Researcher: How does a nanobody grip a surface where lysines and polar groups, which favor water, lie among tyrosines and aliphatic side chains, which favor burial? The target is ribosomal RNA large subunit methyltransferase H from Candidatus Pelagibacter.

Target sequence: MKIEILCEGKIKRDHNINLCNEYCDRVRKLKRSGVTELKINKLSPNILNNIKKKNQTLYVLSENGKFIGTKDLLYIIKNSLMKCNKIIYFVIGNANGLNFDYKNYVNLSLGKLTFTHSLTRLIFCEQIYRCVTQLINHPYHKE

Starting nanobody: DVQLVESGGGLVQPGGSLRLSCAASESINEFNTDAWYRQGPGEQRELVAVIIGASSIDYADSVKGRFTISRDNAKNMVYLLMSNLRPEDTAVYYCNRDQGGPWGQGTQVTVSS

Folding the sequences together gives this model.
């Protein structure tokens, strides 16, 4: 199964994206988890329309979303694996982004703090990797 | 694939109550994200209520304090208790598991005097 992070707005080339790419590489090395790839792309209206047309799984990350823990994220990933989903999508929204009607999707929050989109993306990549290591009992995921 | 069948819709007066039911073809567990959506005439499908994982629950602002999502794992059922119904709640209601398709036929709720 592939996991794809879709970002509204510009993806800056900074140290945070390099660290995100490191987590993407680590996930790719743990294919026995069932998660074969973690990717970061820009959200577009065409991508969103294709997700809707194919009835594919999509969650939104937003500050106003329902607060979730690492265990809840693990359940989301595990359930998608159990359903034999080929891909799941996570959208990171922003105030400068596309006219995306995220109210029609399940919105998740990583906490009550306000982060930059770049830092939110990095934190989320680490959480995905943590969940992947937990699926295979890799020593990284210390309880 | 999990099959979900909605029931419990009908005609009700403003201020009335209904309980919608969703029968799952497989056992419900703590892992699932179970949701109710609704679609009015000529409108897009909108999220009404969701249970994320074991116990995280969220509602659309338009239904907060009036609607309650629950599930009974022993009966493989997901419920939506709707109270203080308004004409704007008129829609076809769909249950969904883990934010995927295919969608069922849904159950019609009509709020009219």
């Amino acid at each position: 199964m592939k996991i794809e992070i879709l970002c509204e707005g510009k993806i800056k080339r900074d140290h945070n994206i390099n660290l995100c790419n490191e987590y993407c590489d680590r996930v790719r090395k743990l294919k026995r988890s069932g998660v074969t790839e973690l990717k970061i792309n820009k959200l577009s209206p065409n991508i969103l329309n294709n997700i809707k047309k194919k009835n594919q799984t999509l969650y939104v990350l937003s500050e106003n979303g329902k607060f979730i823990g690492t265990k809840d994220l693990l359940y989301i990933i595990k359930n998608s694996l159990m359903k034999c989903n080929k891909i799941i999508y996570f959208v990171i929204g922003n105030a400068n982004g596309l006219n995306f009607d995220y109210k029609n999707y399940v919105n998740l929050s990583l906490g009550k703090l306000t982060f930059t989109h770049s830092l939110t993306r990095l934190i989320f990549c680490e959480q995905i990797y943590r969940c992947v290591t937990q699926l295979i009992n890799h020593p990284y995921h210390k309880e | 694939d999990v099959q979900l069948v909605e029931s419990g819709g009908g005609l009700v007066q403003p201020g009335g109550s209904l309980r919608l039911s969703c029968a799952a073809s497989e056992s419900i567990n703590e892992f699932n994200t179970d949701a109710w959506y609704r679609q009015g005439p000529g409108e897009q499908r909108e999220l009404v209520a969701v249970i994320i994982g074991a116990s995280s629950i969220d509602y659309a602002d338009s239904v907060k304090g009036r609607f309650t999502i629950s599930r009974d794992n022993a009966k493989n059922m997901v419920y939506l208790l709707m109270s203080n119904l308004r004409p704007e709640d008129t829609a076809v209601y769909y249950c969904n598991r883990d934010q995927g398709g295919p969608w069922g036929q849904g159950t019609q709720v009509t709020v009219s005097s």

Modeller: It must cover greasy patches without stranding charges. All structures and outcomes here are computed, not measured. Numbering runs sequentially along each chain, without antibody conventions.

Researcher: What happens with aspartate in place of binder Phe31 (CDR1) and Gly53 (CDR2), plus glutamate in place of Asp98 (CDR3)?

Modeller: The mutant is predicted to bind far worse and has no reliable pose. Originally Phe31 rests against target Tyr75 and Lys78, Gly53 grazes Tyr75, and Asp98 hydrogen-bonds to target Thr57 and Asn79. Trading a ring for a charge plausibly hurts.

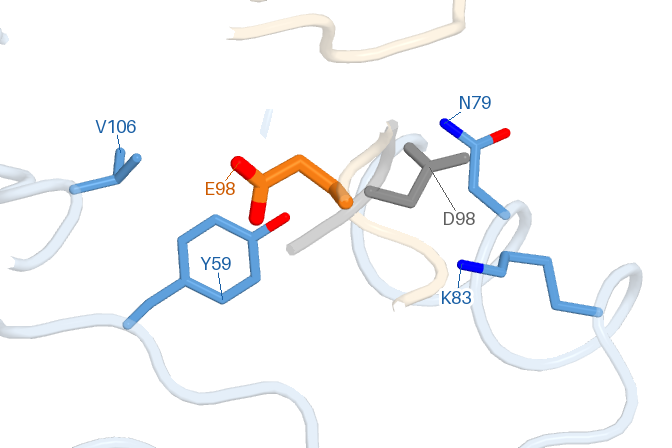
Glutamate in place of Asp98, overlaid on the earlier pose near target Asn79 and Lys83, with the old side chain gray, the new orange and target residues blue. Each close-up shows one of several predicted models, with close polar atoms joined by dashes; some don't hold up in repeat predictions, and the text doesn't count them.

Researcher: And proline in place of Phe31, histidine in place of Ile52 and tyrosine in place of Arg97?

Modeller: It underperforms badly in silico, with no dependable placement. In the starting design, CDR2's Ile52 touches target Lys66, Val106 and Leu108, and Arg97 makes a backbone hydrogen bond with target Lys83. Histidine may be too polar for that aliphatic patch.

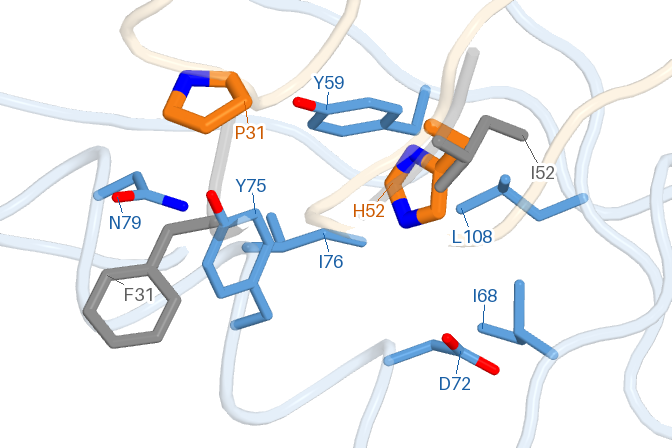
Histidine in place of Ile52 and proline in place of Phe31, near target Tyr75 and Leu108.

Researcher: What about asparagine in place of Phe31, glutamate in place of Asn32 and tryptophan in place of Ile57?

Modeller: The modelled interface deteriorates sharply. Asn31 retains target Tyr75 but loses Lys78, and Trp57 keeps isoleucine's backbone bond with target Lys66. Glu32 gains a salt bridge to target Lys83, but Arg97 now lies near that lysine too, possibly repelling it.

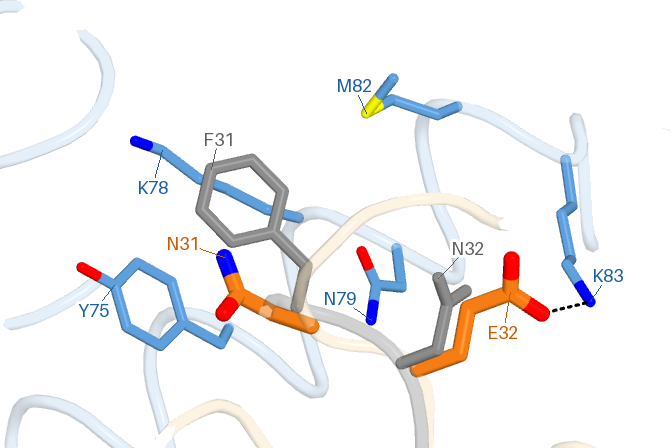
Asparagine in place of Phe31 and glutamate in place of Asn32, near target Tyr75 and Lys83.

Researcher: Glycine in place of Ser56, with arginine in place of Gly100?

Modeller: This is far inferior by the score. Position 56 in CDR2 largely lets go of target Lys66. Arg100 in CDR3 hydrogen-bonds to target Asn85, but brings positive charge where glycine skirted target Lys83, which may be costly.

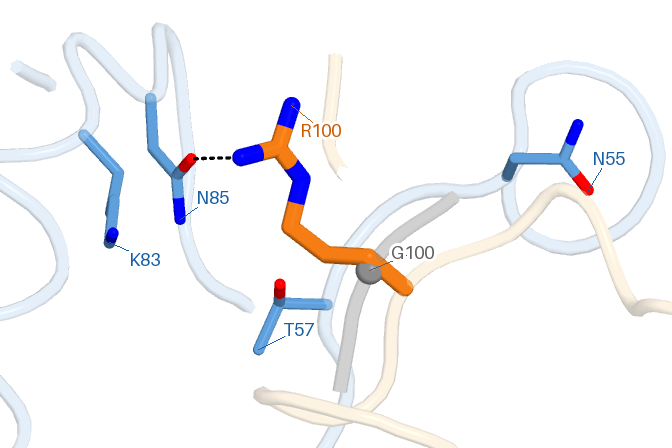
Arginine in place of Gly100, near target Lys83 and Asn85.

Researcher: How about glutamine in place of Asp58 and serine in place of Gly100?

Modeller: Predicted binding is much worse, and the pose is uncertain. Binder Asp58 lies against target Lys66, so neutralizing it may remove an attraction, though the serine could equally be responsible.

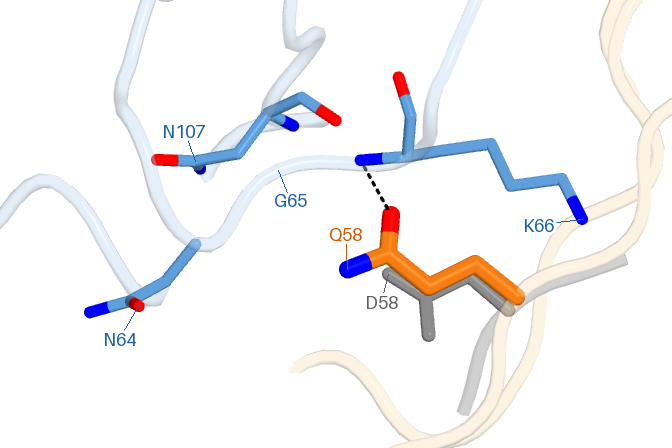
Glutamine in place of Asp58, near target Lys66 and Asn107.

Researcher: Suppose CDR3 has tryptophan in place of both Arg97 and Asp98, and glutamate in place of Gly100.

Modeller: The modelled interaction gets far weaker, with no trustworthy arrangement. Neighboring bulky rings may not fit where the original loop bonds to target Thr57, Asn79 and Lys83.

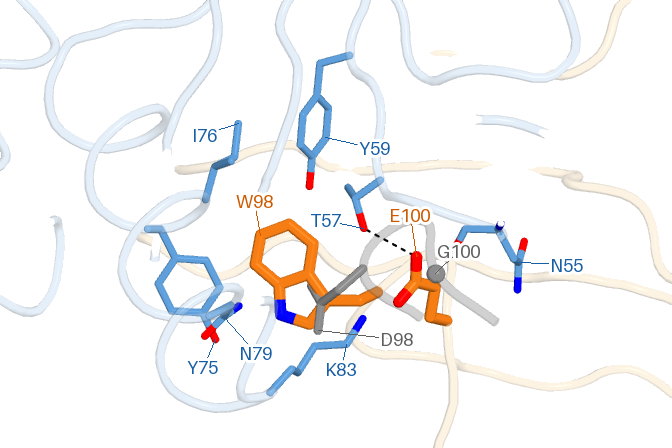
Tryptophan in place of Asp98 and glutamate in place of Gly100, near target Thr57 and Asn79.

Researcher: What of tryptophan in place of Phe31, glycine in place of Ser56 and valine in place of Ile57?

Modeller: This mutant outperforms the starting design in silico and becomes the running best, with all three replacements. Trp31 keeps target Tyr75 and the backbone bond with Asn79, exchanging Lys78 for Lys71 and Asp72. Gly56 only brushes target Lys66, Val57 preserves the backbone bond there, and binder Ser55 gains a hydrogen bond to target Asp72. The broader ring probably suits this helix, though its effect isn't isolated.

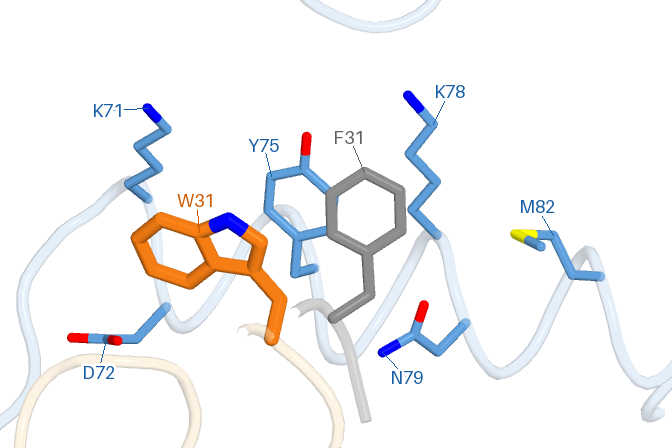
Tryptophan in place of Phe31, near target Lys71, Asp72 and Tyr75.

Researcher: On that background, asparagine in place of Arg97 and serine in place of Gly100?

Modeller: The modelled interface deteriorates greatly. Asn97 adds hydrogen bonds to target Asn79 and Lys83, and Ser100 also bonds to Lys83. However, Trp31 loses target Lys71, Asp72 and its Asn79 bond. Exposed hydrogen bonds compete with water and may not repay lost packing.

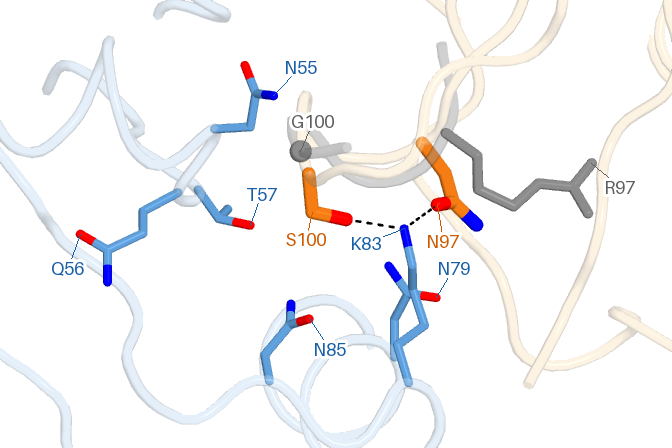
Serine in place of Gly100 and asparagine in place of Arg97, near target Asn79 and Lys83.

Researcher: And those same replacements plus asparagine in place of binder Ser55?

Modeller: It also falls far below the running best in silico. Position 55 loses its bond to target Asp72, Trp31 loses Asp72 and its Asn79 bond, and binder Gln99 leaves target Tyr59. A salt bridge from Asp98 to target Lys83 apparently cannot compensate.

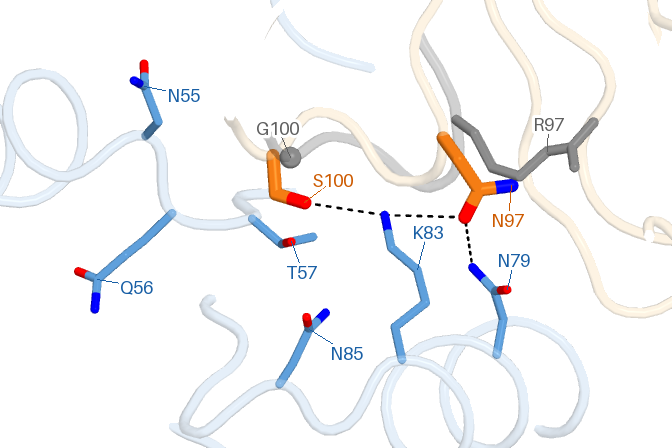
Serine in place of Gly100 and asparagine in place of Arg97, near target Lys83 and Asn85.

Researcher: What about proline in place of Trp31, with leucine in place of both Ile52 and Gly56?

Modeller: The mutant is predicted to bind much worse. The pose shifts, and Pro31 scarcely reaches the helix tryptophan covered. Leu52 trades target Lys66 and Val106 for Ile76, while Leu56 meets Lys66 and Asp72. Framework Leu47 loses target Asn104 and Val106, suggesting disruption across the interface.

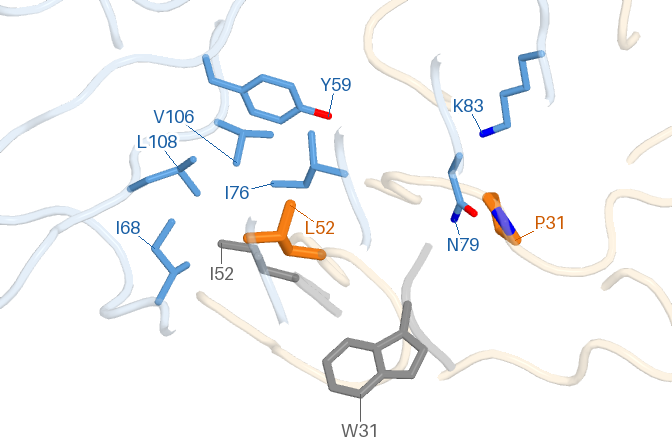
Leucine in place of Ile52 and proline in place of Trp31, near target Ile76 and Asn79.

Researcher: Leucine in place of both Ile52 and Gly53?

Modeller: By the score, it is greatly inferior. Leu53 reaches target Asp72 and Ile76, which glycine hardly approached, but Leu52 and Leu47 lose target Val106, and Trp31 loses its Asn79 bond. The added bulk may displace neighboring contacts.

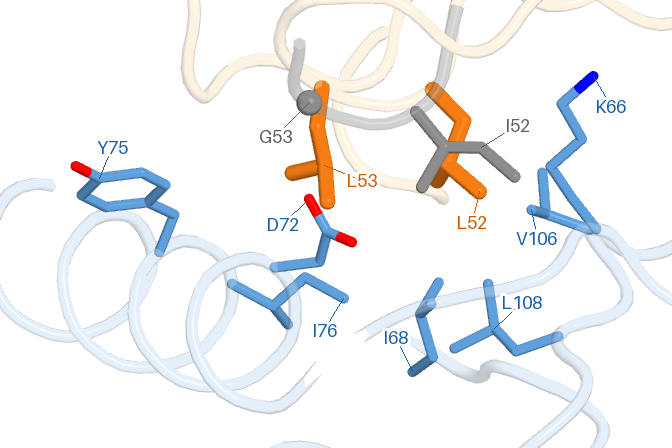
Leucine in place of Ile52 and Gly53, near target Asp72, Ile76 and Val106.

Researcher: How about glutamate in place of Arg97 and leucine in place of Asp98?

Modeller: The modelled interaction weakens drastically, and no convincing pose emerges. In the running best, Arg97 has its backbone bond with target Lys83, while Asp98 only skims the target. Those contacts don't explain the drop.

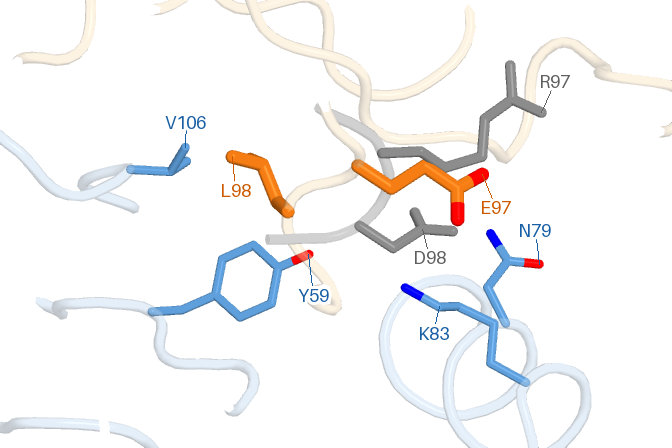
Leucine in place of Asp98 and glutamate in place of Arg97, overlaid on the earlier pose near target Tyr59 and Lys83.

Researcher: Aspartate in place of Asn32, isoleucine in place of Thr33 and glutamine in place of Val50?

Modeller: It underperforms severely in silico, without a settled pose. Beforehand, Asn32 grazes target Asn79, Thr33 leans on target Tyr59, and CDR2's Val50 meets target Val106. A polar amide may suit that last, greasy contact poorly.

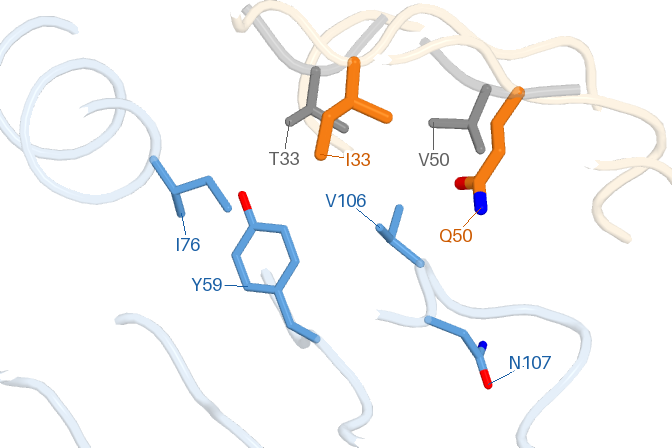
Isoleucine in place of Thr33 and glutamine in place of Val50, near target Tyr59 and Val106.

Researcher: What happens with glutamate in place of Ala54, tryptophan in place of Gly56 and asparagine in place of Arg97?

Modeller: The modelled interface improves, and these replacements all enter the running best. Where glycine offered almost nothing, Trp56 contacts target Lys66, Ile68, Asp72, Val106 and Leu108, and hydrogen-bonds to the Phe67 backbone. An indole offers both a broad nonpolar face and a hydrogen-bond donor, so it is the likeliest contributor. The pose shifts, moving Trp31 toward target Lys78, Asn79 and Met82. Glu54 grazes target Lys71, and Asn97 rests on target Lys83. Its earlier poor showings may therefore reflect the accompanying Ser100.

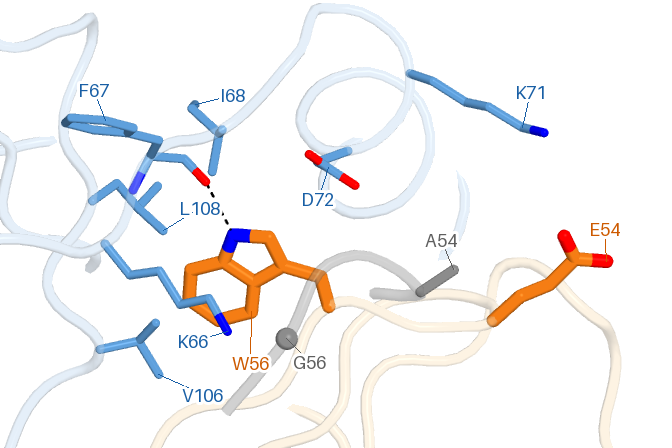
Tryptophan in place of Gly56 and glutamate in place of Ala54, near target Phe67, Lys71 and Leu108.

Researcher: And asparagine in place of Asp34, with tyrosine in place of Asp98?

Modeller: This mutant is predicted to bind better, so both replacements join the running best. Asp98 bonded to target Thr57 and Asn85. Tyr98 instead nestles against target Thr57, Tyr59, Tyr105 and Val106, hydrogen-bonding to the backbones of Leu58 and Val106. That pairing of ring and hydroxyl probably explains the gain. Position 34 in CDR1 makes no lasting contact either way, though removing its charge could matter.

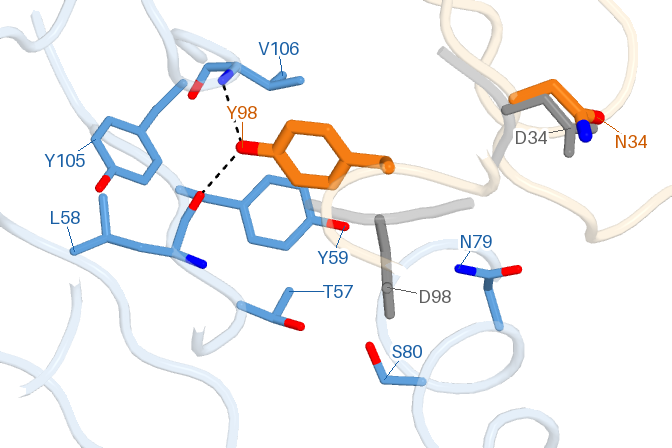
Tyrosine in place of Asp98 and asparagine in place of Asp34, near target Leu58, Tyr59 and Val106.

Researcher: What about alanine in place of Thr33, proline in place of Ile52 and tryptophan in place of Tyr98?

Modeller: Predicted binding is far worse, with no credible pose. In the running best, Thr33 has a backbone bond with target Asn79, and Ile52 touches target Ile76. Tryptophan lacks tyrosine's hydroxyl and proline may distort CDR2, but their effects can't be separated.

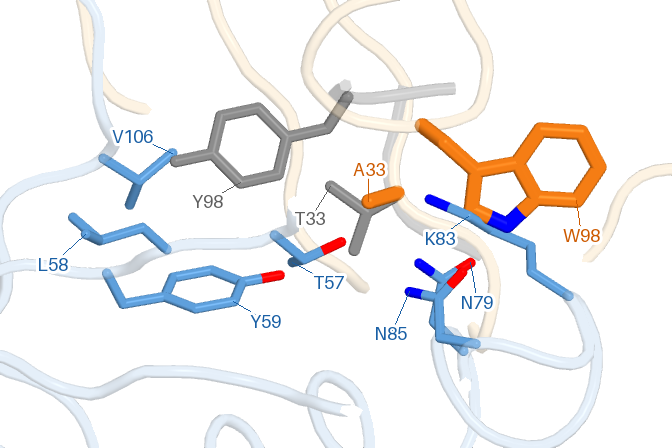
Tryptophan in place of Tyr98 and alanine in place of Thr33, overlaid on the earlier pose near target Tyr59 and Asn79.

Researcher: Which design is best overall?

Modeller: The one carrying Trp31, Asn34, Glu54, Trp56, Val57, Asn97 and Tyr98. It is far superior to the start by the score, with a confidently modelled interface.

Final nanobody: DVQLVESGGGLVQPGGSLRLSCAASESINEWNTNAWYRQGPGEQRELVAVIIGESWVDYADSVKGRFTISRDNAKNMVYLLMSNLRPEDTAVYYCNNYQGGPWGQGTQVTVSS

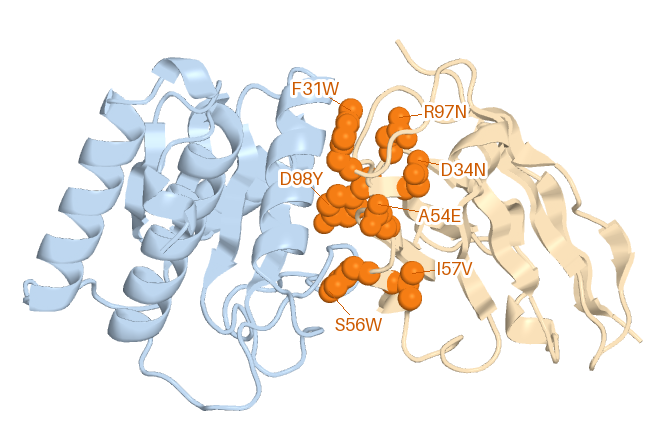
The final complex, with the target pale blue, the binder pale orange and side chains differing from the start as orange spheres.

Researcher: So what does this target want from a binder?

Modeller: The predictions favor aromatic anchors: Trp31 on the target helix from Tyr75 to Met82, Trp56 among target Ile68, Val106 and Leu108, and Tyr98 between target Tyr59 and Val106. The latter two also hydrogen-bond to target backbone. Around them, the models favor aliphatic side chains at binder positions 47, 50 and 52, and acidic ones at 54 and 58, where Glu54 ultimately forms a salt bridge with target Lys71 and Asp58 meets target Lys66.

They disfavor losing the ring at 31, replacing Ile52, Gly53 or Gly100, and gaining polar contacts at the expense of packing. Since replacements always come in groups, these preferences for individual positions remain inferences.